The target is RNA polymerase sigma-54 factor RpoN from Bacillales, possibly a single domain of it.

Target sequence: MDDFHCVEAALAGDDGALKTLHDRYVDHIFQYAYMSANNYHDAEEITQDVFLKMARALHTFRGDSSFKTWLFKISRHCVIDYYKKK

Starting nanobody binder, numbered sequentially along the chain: QVQLVESGGGSVQAGGSLRLSCAASGVTGSIIEMGWFRQAPGKQREFVAAIQVDDGSPYYADSVKGRFTITRDNAKNTMYLQMDSLKPEDTAVYYCNALVDEPNYPWAPYWGQGTQVTVSS

Here is the predicted structure of the unmutated complex.
């Protein structure tokens, strides 16, 4: 099932679709966070923050870009915030 | 296979300048971000600067802001780091990095082998 269908289902209240999006991207987001922070604990916190923001902002995804592009921008903001607090 | 090759490292006195280059080849997906990290002996690797491919937006670590400038030549998949007002604490191996959005692997990270920068007082 593609990302767009998962987003539509998640917005309709299907928590299983939201979990599918999480499971699909969590390792890639962690890898990006670890590359950025070079610290396992901090990368876990960044990853958690990304998925919290994703869940809160999911209704703003318009399909103007791919879901992975949209999620990367959220991930980048989380990494930038991490650098500012270091 | 994606390959990143750094060049431009060397030795310079404090207050001097160096320009690093990073050329990407073998890219089959889309590069979405390129950047520089550095690692001094006995320290953890730290972020230096990154540039977004889609809009050219740069971002810098606070320790280098105002002294370093990251740019990218879109036509050549080549990124540059202009390092001015160098300090001894800038001494490190500098690594080029790219995130590539591949069909079956989003945000795949690639690293260069590093180039030494040495700043003496």
């Amino acid at each position: 099932m593609d990302d767009f269908h998962c987003v539509e289902a998640a917005l309709a209240g299907d928590d299983g679709a939201l979990k599918t999006l999480h499971d699909r991207y969590v390792d890639h987001i962690f890898q990006y966070a670890y590359m950025s922070a070079n610290n396992y604990h901090d990368a876990e916190e960044i990853t958690q923050d990304v998925f919290l923001k994703m869940a809160r902002a999911l209704h703003t995804f318009r399909g103007d870009s791919s879901f992975k592009t949209w999620l990367f921008k959220i991930s980048r903001h989380c990494v930038i915030d991490y650098y500012k607090k270091k | 296979q994606v390959q990143l090759v750094e060049s431009g490292g060397g030795s310079v006195q404090a207050g001097g300048s160096l320009r690093l280059s990073c050329a990407a080849s073998g890219v089959t997906g889309s590069i979405i971000e390129m950047g520089w990290f550095r690692q001094a002996p006995g320290k953890q690797r730290e972020f230096v600067a990154a540039i977004q491919v889609d809009d050219g937006s740069p971002y810098y670590a606070d320790s280098v802001k105002g002294r370093f400038t990251i740019t990218r030549d879109n036509a050549k998949n080549t990124m540059y780091l202009q390092m001015d007002s160098l300090k001894p604490e800038d001494t490190a191996v500098y690594y080029c990095n790219a995130l590539v959005d591949e069909p079956n692997y989003p945000w795949a990270p690639y690293w260069g082998q590093g180039t030494q920068v040495t700043v003496s007082s």

Every structure and binding outcome described here is a computational prediction rather than a measurement.

Does Glu33Ile, in the binder's CDR1 loop, weaken the interaction with the target?

Prediction: Yes, it weakens it greatly. In the starting design, Glu33 rests against the target's Phe72. A hydrophobic isoleucine might seem a natural neighbor for that ring, but the variant has no reliable docking position, so its contacts cannot explain the loss. The starting design remains the current lead.

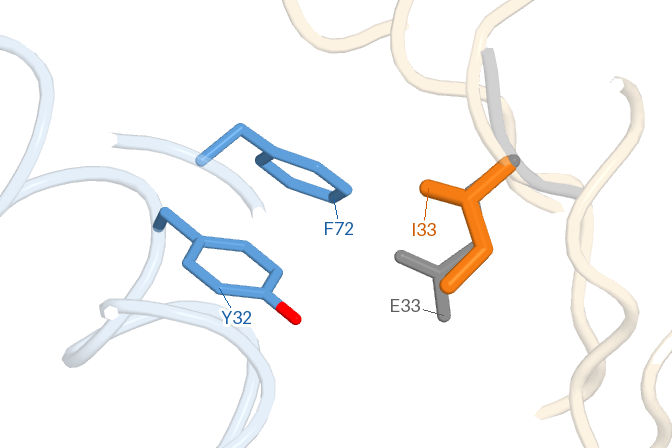
Glu33Ile is overlaid on the earlier pose near the target's Tyr32 and Phe72, with the old side chain gray, the new one orange and target residues blue. Only one of the repeated predictions is pictured each time, with dashes for its possible hydrogen bonds; some don't hold up in repeat predictions, and the text doesn't count them.

Is the Tyr105Asp/Pro106Ile variant, altered in CDR3, an improvement over the current lead?

Prediction: No, it is a large step backward. The binder's Tyr105 lies against the target's His28 and hydrogen-bonds to its Gln31, whereas Asp105 only grazes the target's His28 and Lys68. Ile106 extends proline's contact with His28 to the target's Arg24 and Tyr25. Elsewhere, the binder's Leu99 loses the target's Met35, and its Trp107 loses the target's Leu71. The added packing apparently fails to cover these losses, though neither replacement can be blamed alone.

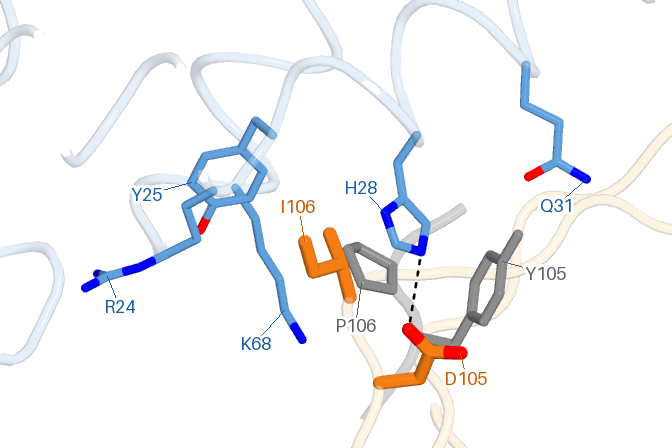
Tyr105Asp/Pro106Ile is shown with the target's Arg24, Tyr25, His28, Gln31 and Lys68.

Suppose a colleague expects Pro106Ile alone to bind more poorly than the current lead. Do you agree?

Prediction: Your colleague is right, it binds more poorly. Ile106 reaches the target's Tyr25 and Lys68 as well as His28, but the binder's neighboring Tyr105 comes away from His28. Proline restricts a loop's backbone, so removing it may unsettle CDR3 in this setting. The replacement is set aside.

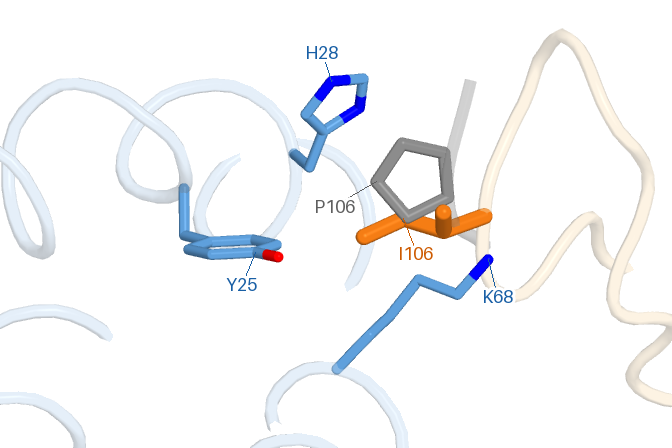
Pro106Ile is shown with the target's Tyr25, His28 and Lys68.

What is the net effect of Glu33Ile/Tyr105Asp on binding?

Prediction: A large net loss. The pair replaces the binder's glutamate beside the target's Phe72 and its tyrosine beside the target's His28 and Gln31. No dependable complex emerges, as with Glu33Ile alone, so the aspartate's own effect is unknown. The starting design still leads.

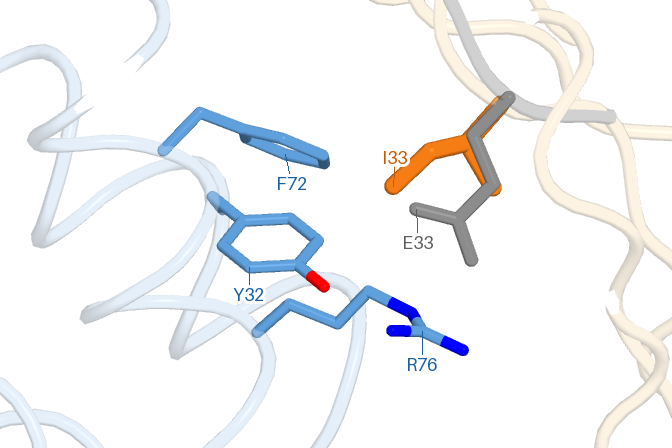
Glu33Ile from this variant is overlaid on the earlier pose near the target's Tyr32, Phe72 and Arg76.

Does Glu33Ile/Pro106Ile make this a better or a worse binder?

Prediction: A better binder, and the pair is carried forward in the current lead. The nanobody shifts on the target. Ile33 lies against the target's Tyr32, Met35 and Ser36, a largely nonpolar patch, in place of glutamate's contact with Phe72. Ile106 covers the target's Arg24, Tyr25 and His28, and its backbone hydrogen-bonds to the target's Lys68.

The framework moves too: the binder's Phe37 trades the target's Ser36 for Tyr34, and its Phe47 trades the target's Tyr83 for Met35. Each isoleucine hurts on its own, so the gain belongs to the combination, probably because both are needed to favor the new pose.

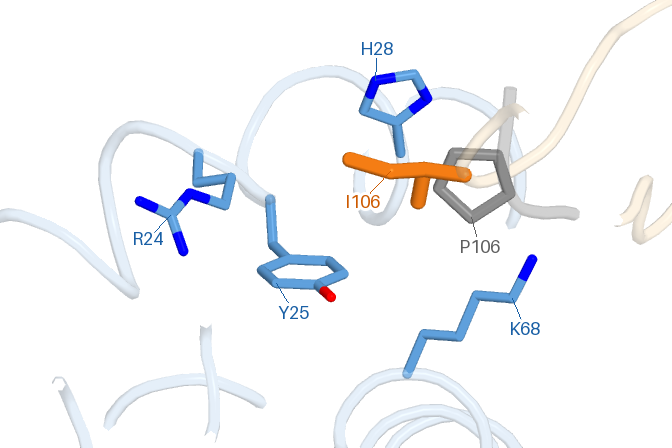
Pro106Ile from this variant is shown with the target's Arg24, Tyr25, His28 and Lys68.

Is the binder worse after Tyr59Met, in CDR2, than the current lead is?

Prediction: Yes, it binds far worse. The binder's Tyr59 sits against the target's Val79 and Tyr83, and with methionine there the model finds no convincing pose. A flexible chain may be a poor substitute for a broad, rigid ring on this helix. Tyrosine stays.

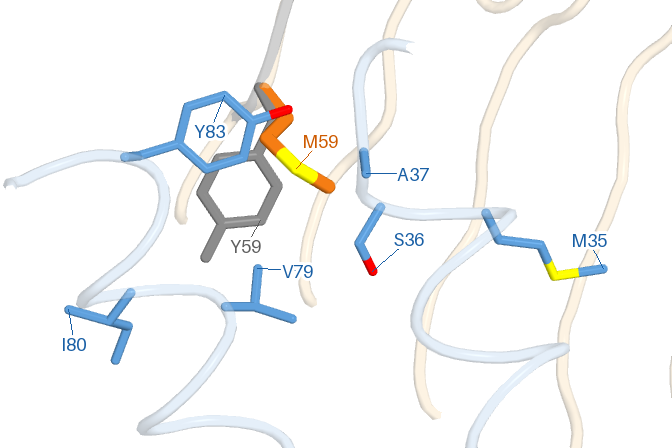
Tyr59Met is overlaid on the earlier pose near the target's Met35, Ser36, Ala37, Val79, Ile80 and Tyr83.

Does Asn97Pro, at the base of CDR3, weaken the interaction?

Prediction: No, the interaction tightens, and Pro97 joins the current lead. Both residues touch the target's Met35, and the binder's framework residue Trp111 now meets the target's Tyr34. A small nonpolar side chain plausibly suits the neighboring methionine better than a polar amide does.

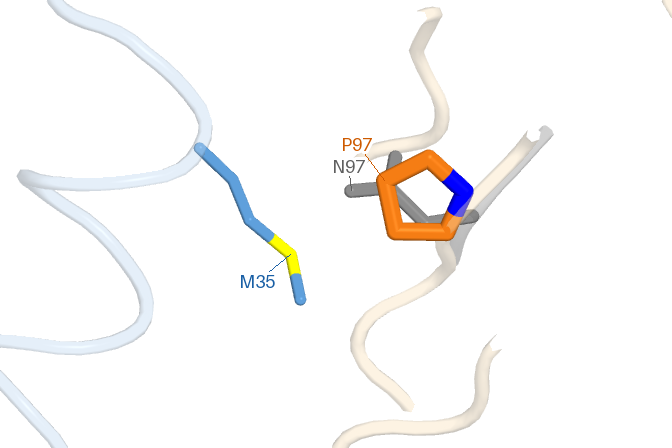
Asn97Pro is shown with the target's Met35.

Is the Glu102Gln variant, altered in CDR3, an improvement over the current lead?

Prediction: No, it is on par, so Glu102 stays. The glutamate only brushes the target's Lys68, while Gln102 hydrogen-bonds to it through the backbone. The binder's Tyr105 loses its own backbone bond to that lysine but gains the target's Asp3, Arg24 and Tyr25, and the binder's Ile106 lets go of Tyr25. These exchanges appear to cancel, and the charge at position 102 seems dispensable.

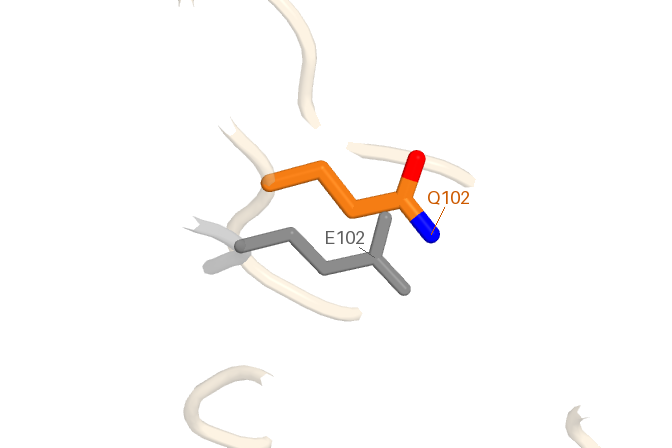
Glu102Gln is shown with no target residue near enough to be drawn.

A colleague thinks Ile32Leu, in CDR1, binds more poorly than the current lead. Is that so?

Prediction: No, it binds more strongly, and Leu32 is carried forward. The binder's Ile32 touches the target's Tyr32 and Phe72, while leucine touches only Phe72. The binder's Trp107 also loses contact with the target's Lys68. These contacts do not explain the gain, although leucine, which branches farther from the backbone, might fit the ring more comfortably.

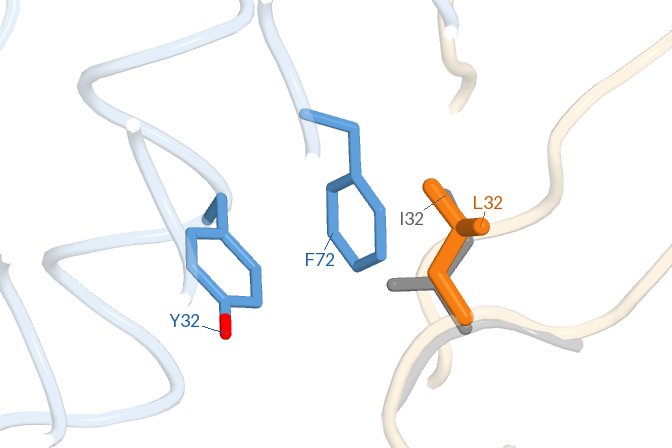
Ile32Leu is shown with the target's Tyr32 and Phe72.

What is the net effect on binding when the current lead takes Tyr105Asn?

Prediction: No net effect, and the lead is unchanged. Asn105 gives up tyrosine's packing against the target's His28 but keeps the backbone hydrogen bond to the target's Lys68. That bond needs no particular side chain, which suggests that the ring adds little in this pose.

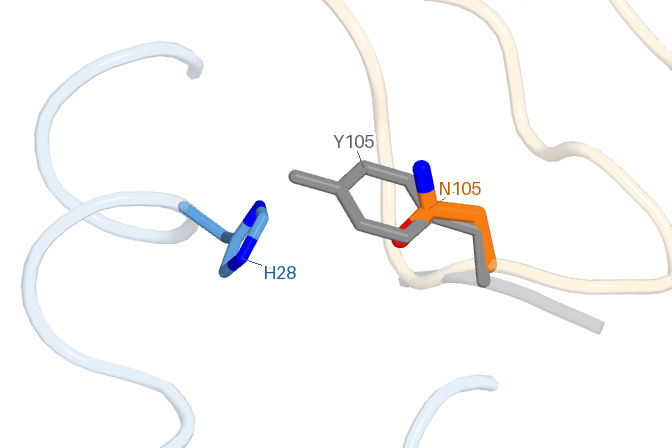
Tyr105Asn is shown with the target's His28.

How would you judge Pro97Ala/Tyr105Lys: a better binder or a worse one?

Prediction: Neither, it stays comparable and is not adopted. Ala97 has only a glancing contact with the target's Met35. Lys105 loses the target's His28 but retains the backbone bond to its Lys68. The binder's Ile106 drops its bond to that lysine, while its Trp107 exchanges the target's Tyr32 for Lys68 and gains a hydrogen bond to the backbone of the target's His28. Both positions look tolerant, though opposing effects could be hidden in the pair.

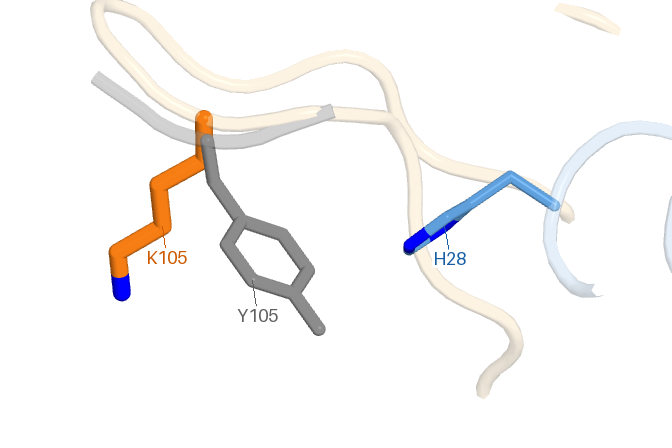
Tyr105Lys from this variant is shown with the target's His28.

Is the binder worse after Ile33Lys than the current lead is?

Prediction: Yes, much worse. The binder's Ile33 nestles against the target's Tyr32, Met35 and Ser36, and the lysine variant yields no trustworthy pose. Burying a positive charge against this mostly nonpolar patch is probably costly. Isoleucine stays.

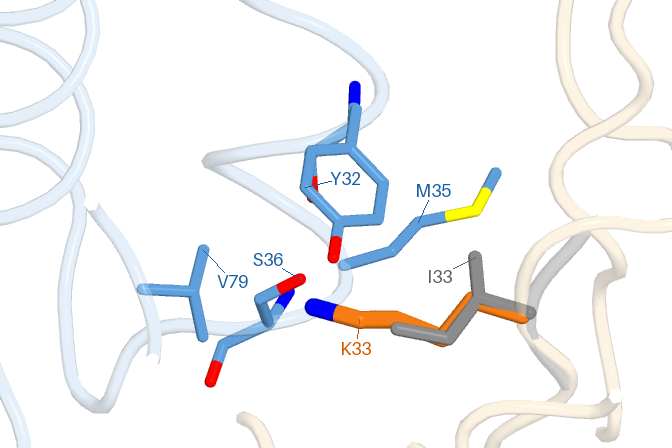
Ile33Lys is overlaid on the earlier pose near the target's Tyr32, Met35, Ser36 and Val79.

Does Ile33Glu, which restores the original residue, weaken the interaction?

Prediction: Yes, it weakens it sharply, and Ile33 is kept. Glu33 touches and hydrogen-bonds to the target's Tyr32 and forms a salt bridge with its Arg76, but leaves the target's Met35 and Ser36. The pose shifts: the binder's Phe37 and Phe47 both lose the target's Met35 and return to the target's Ser36 and Tyr83, respectively. The new polar bonds, including one from the binder's Arg45 to the target's Asn38, apparently cannot repay the lost hydrophobic packing.

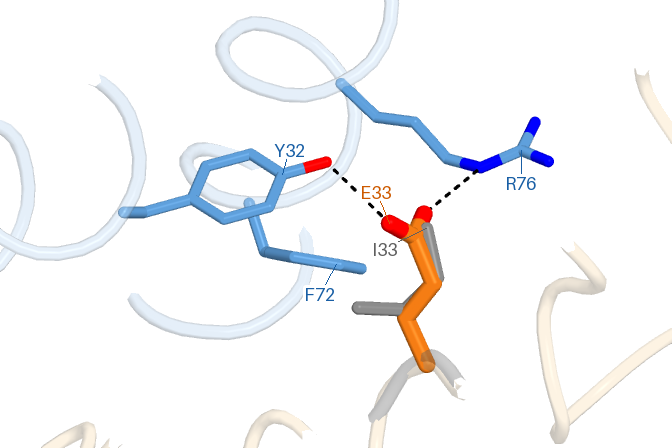
Ile33Glu is shown with the old binder overlaid on the new pose, near the target's Tyr32, Phe72 and Arg76.

Is the Trp107Thr variant, altered in CDR3, an improvement over the current lead?

Prediction: No, it is a major step backward. The binder's Trp107 spans the target's His28, Ile29, Tyr32 and Phe72, bridging two helices, and its backbone hydrogen-bonds to His28. With threonine, the binder cannot be placed with confidence. So small a side chain presumably leaves this aromatic site unfilled, and tryptophan stays.

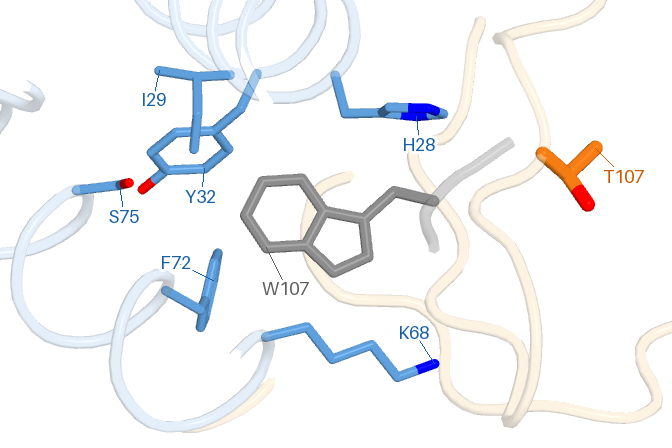
Trp107Thr is overlaid on the earlier pose near the target's His28, Ile29, Tyr32, Lys68, Phe72 and Ser75.

Your colleague suspects that Ile33Met/Tyr59Phe binds more poorly than the current lead. What is your view?

Prediction: The suspicion holds, by a wide margin, and the pair is dropped. Met33 reaches the same target residues as isoleucine: Tyr32, Met35 and Ser36. Phe59 keeps the target's Tyr83 but loses its Val79. The binder's Gln52 comes off the target's Tyr32, and its Asp62 loses both a backbone bond to the target's Asn38 and a salt bridge to the target's Lys86. Either replacement, or both, could be loosening this edge of the interface.

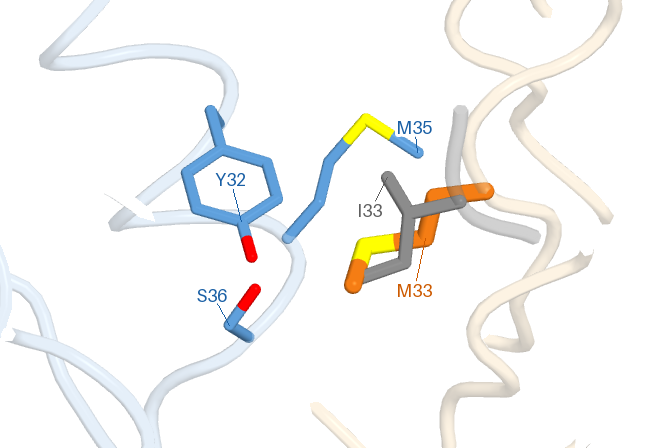
Ile33Met from this variant is shown with the target's Tyr32, Met35 and Ser36.

What is the net effect of Asp54Ser, in CDR2, on binding?

Prediction: No net effect, so Asp54 stays. The aspartate forms a salt bridge with the target's Arg76, which serine scarcely reaches. The binder's Gln52 loses its packing on the target's Tyr32, while its Trp111 gains the target's Met35. The bridge may be expendable because the binder's Asp55 also pairs with that arginine in the current lead.

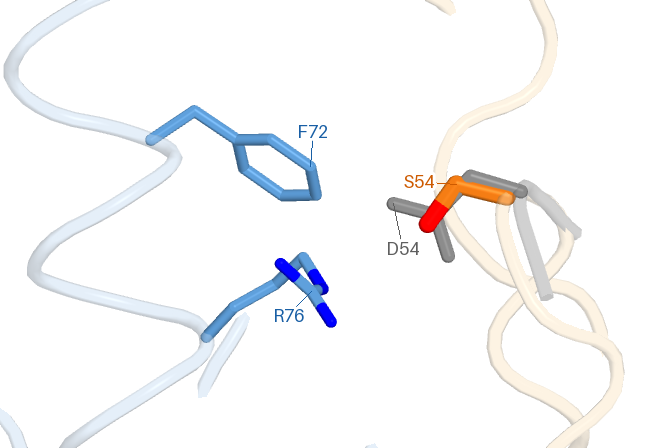
Asp54Ser is shown with the target's Phe72 and Arg76.

Would you expect Asp54Thr to give a better or a worse binder?

Prediction: Neither, it is comparable, and the lead stands. Thr54 replaces the salt bridge with faint contacts to the target's Phe72 and Arg76, and the binder's Gln52 again loses its packing on the target's Tyr32. As with serine, a small neutral residue seems sufficient here.

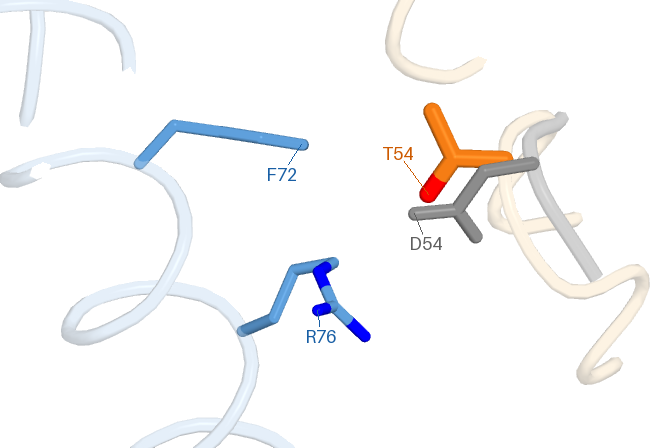
Asp54Thr is shown with the target's Phe72 and Arg76.

Is the binder worse after Ile33Phe than the current lead is?

Prediction: Yes, far worse. Replacing the isoleucine that fits against the target's Tyr32, Met35 and Ser36 leaves no credible pose. Phenylalanine is hydrophobic too, but its ring may be too bulky, suggesting that shape matters here as well as polarity.

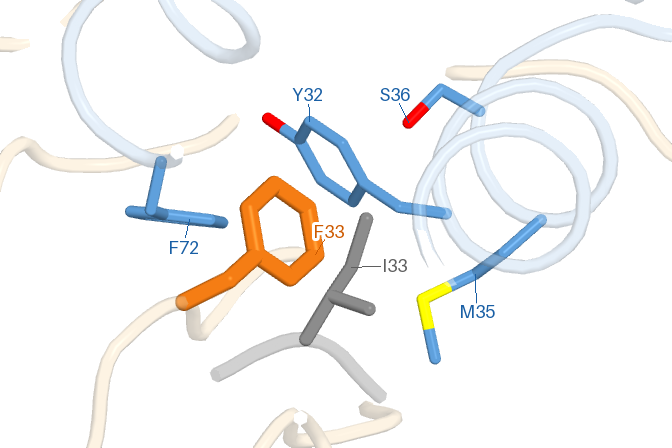
Ile33Phe is overlaid on the earlier pose near the target's Tyr32, Met35, Ser36 and Phe72.

The best design overall carries Ile32Leu/Glu33Ile/Asn97Pro/Pro106Ile. It has a confidently modelled interface and is predicted to bind far better than the starting nanobody.

Final sequence: QVQLVESGGGSVQAGGSLRLSCAASGVTGSILIMGWFRQAPGKQREFVAAIQVDDGSPYYADSVKGRFTITRDNAKNTMYLQMDSLKPEDTAVYYCPALVDEPNYIWAPYWGQGTQVTVSS

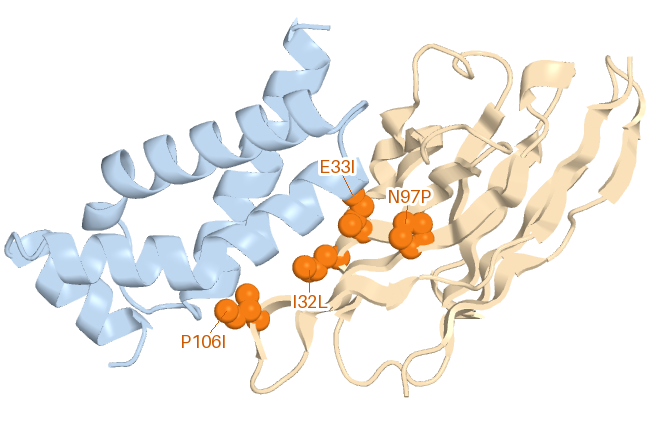
The final complex is shown with the target pale blue, the binder pale orange and the side chains that differ from the start as orange spheres.

The predictions favor a binder that covers the target's His28, Tyr32, Met35 and Phe72 with well-fitted hydrophobic side chains. On the binder, that means a large aromatic residue at 107, a tyrosine at 59 against the target's Val79 and Tyr83, and isoleucines at 33 and 106 introduced together. Leucine is preferred to isoleucine at 32, and proline to asparagine at 97, while the binder's Phe37, Phe47 and Leu99 add packing around the target's Met35.

Around this core, the binder's Asp55, Asp62 and Asp101 pair with the target's Arg76, Lys86 and Lys68, respectively, though their importance is untested. Binder positions 54, 102 and 105 accept other polar side chains in the final pose with little predicted change. The predictions advise against a charged or bulky residue at 33 in that pose, against shrinking Trp107, against methionine at 59, and against the Ile33Met/Tyr59Phe pair.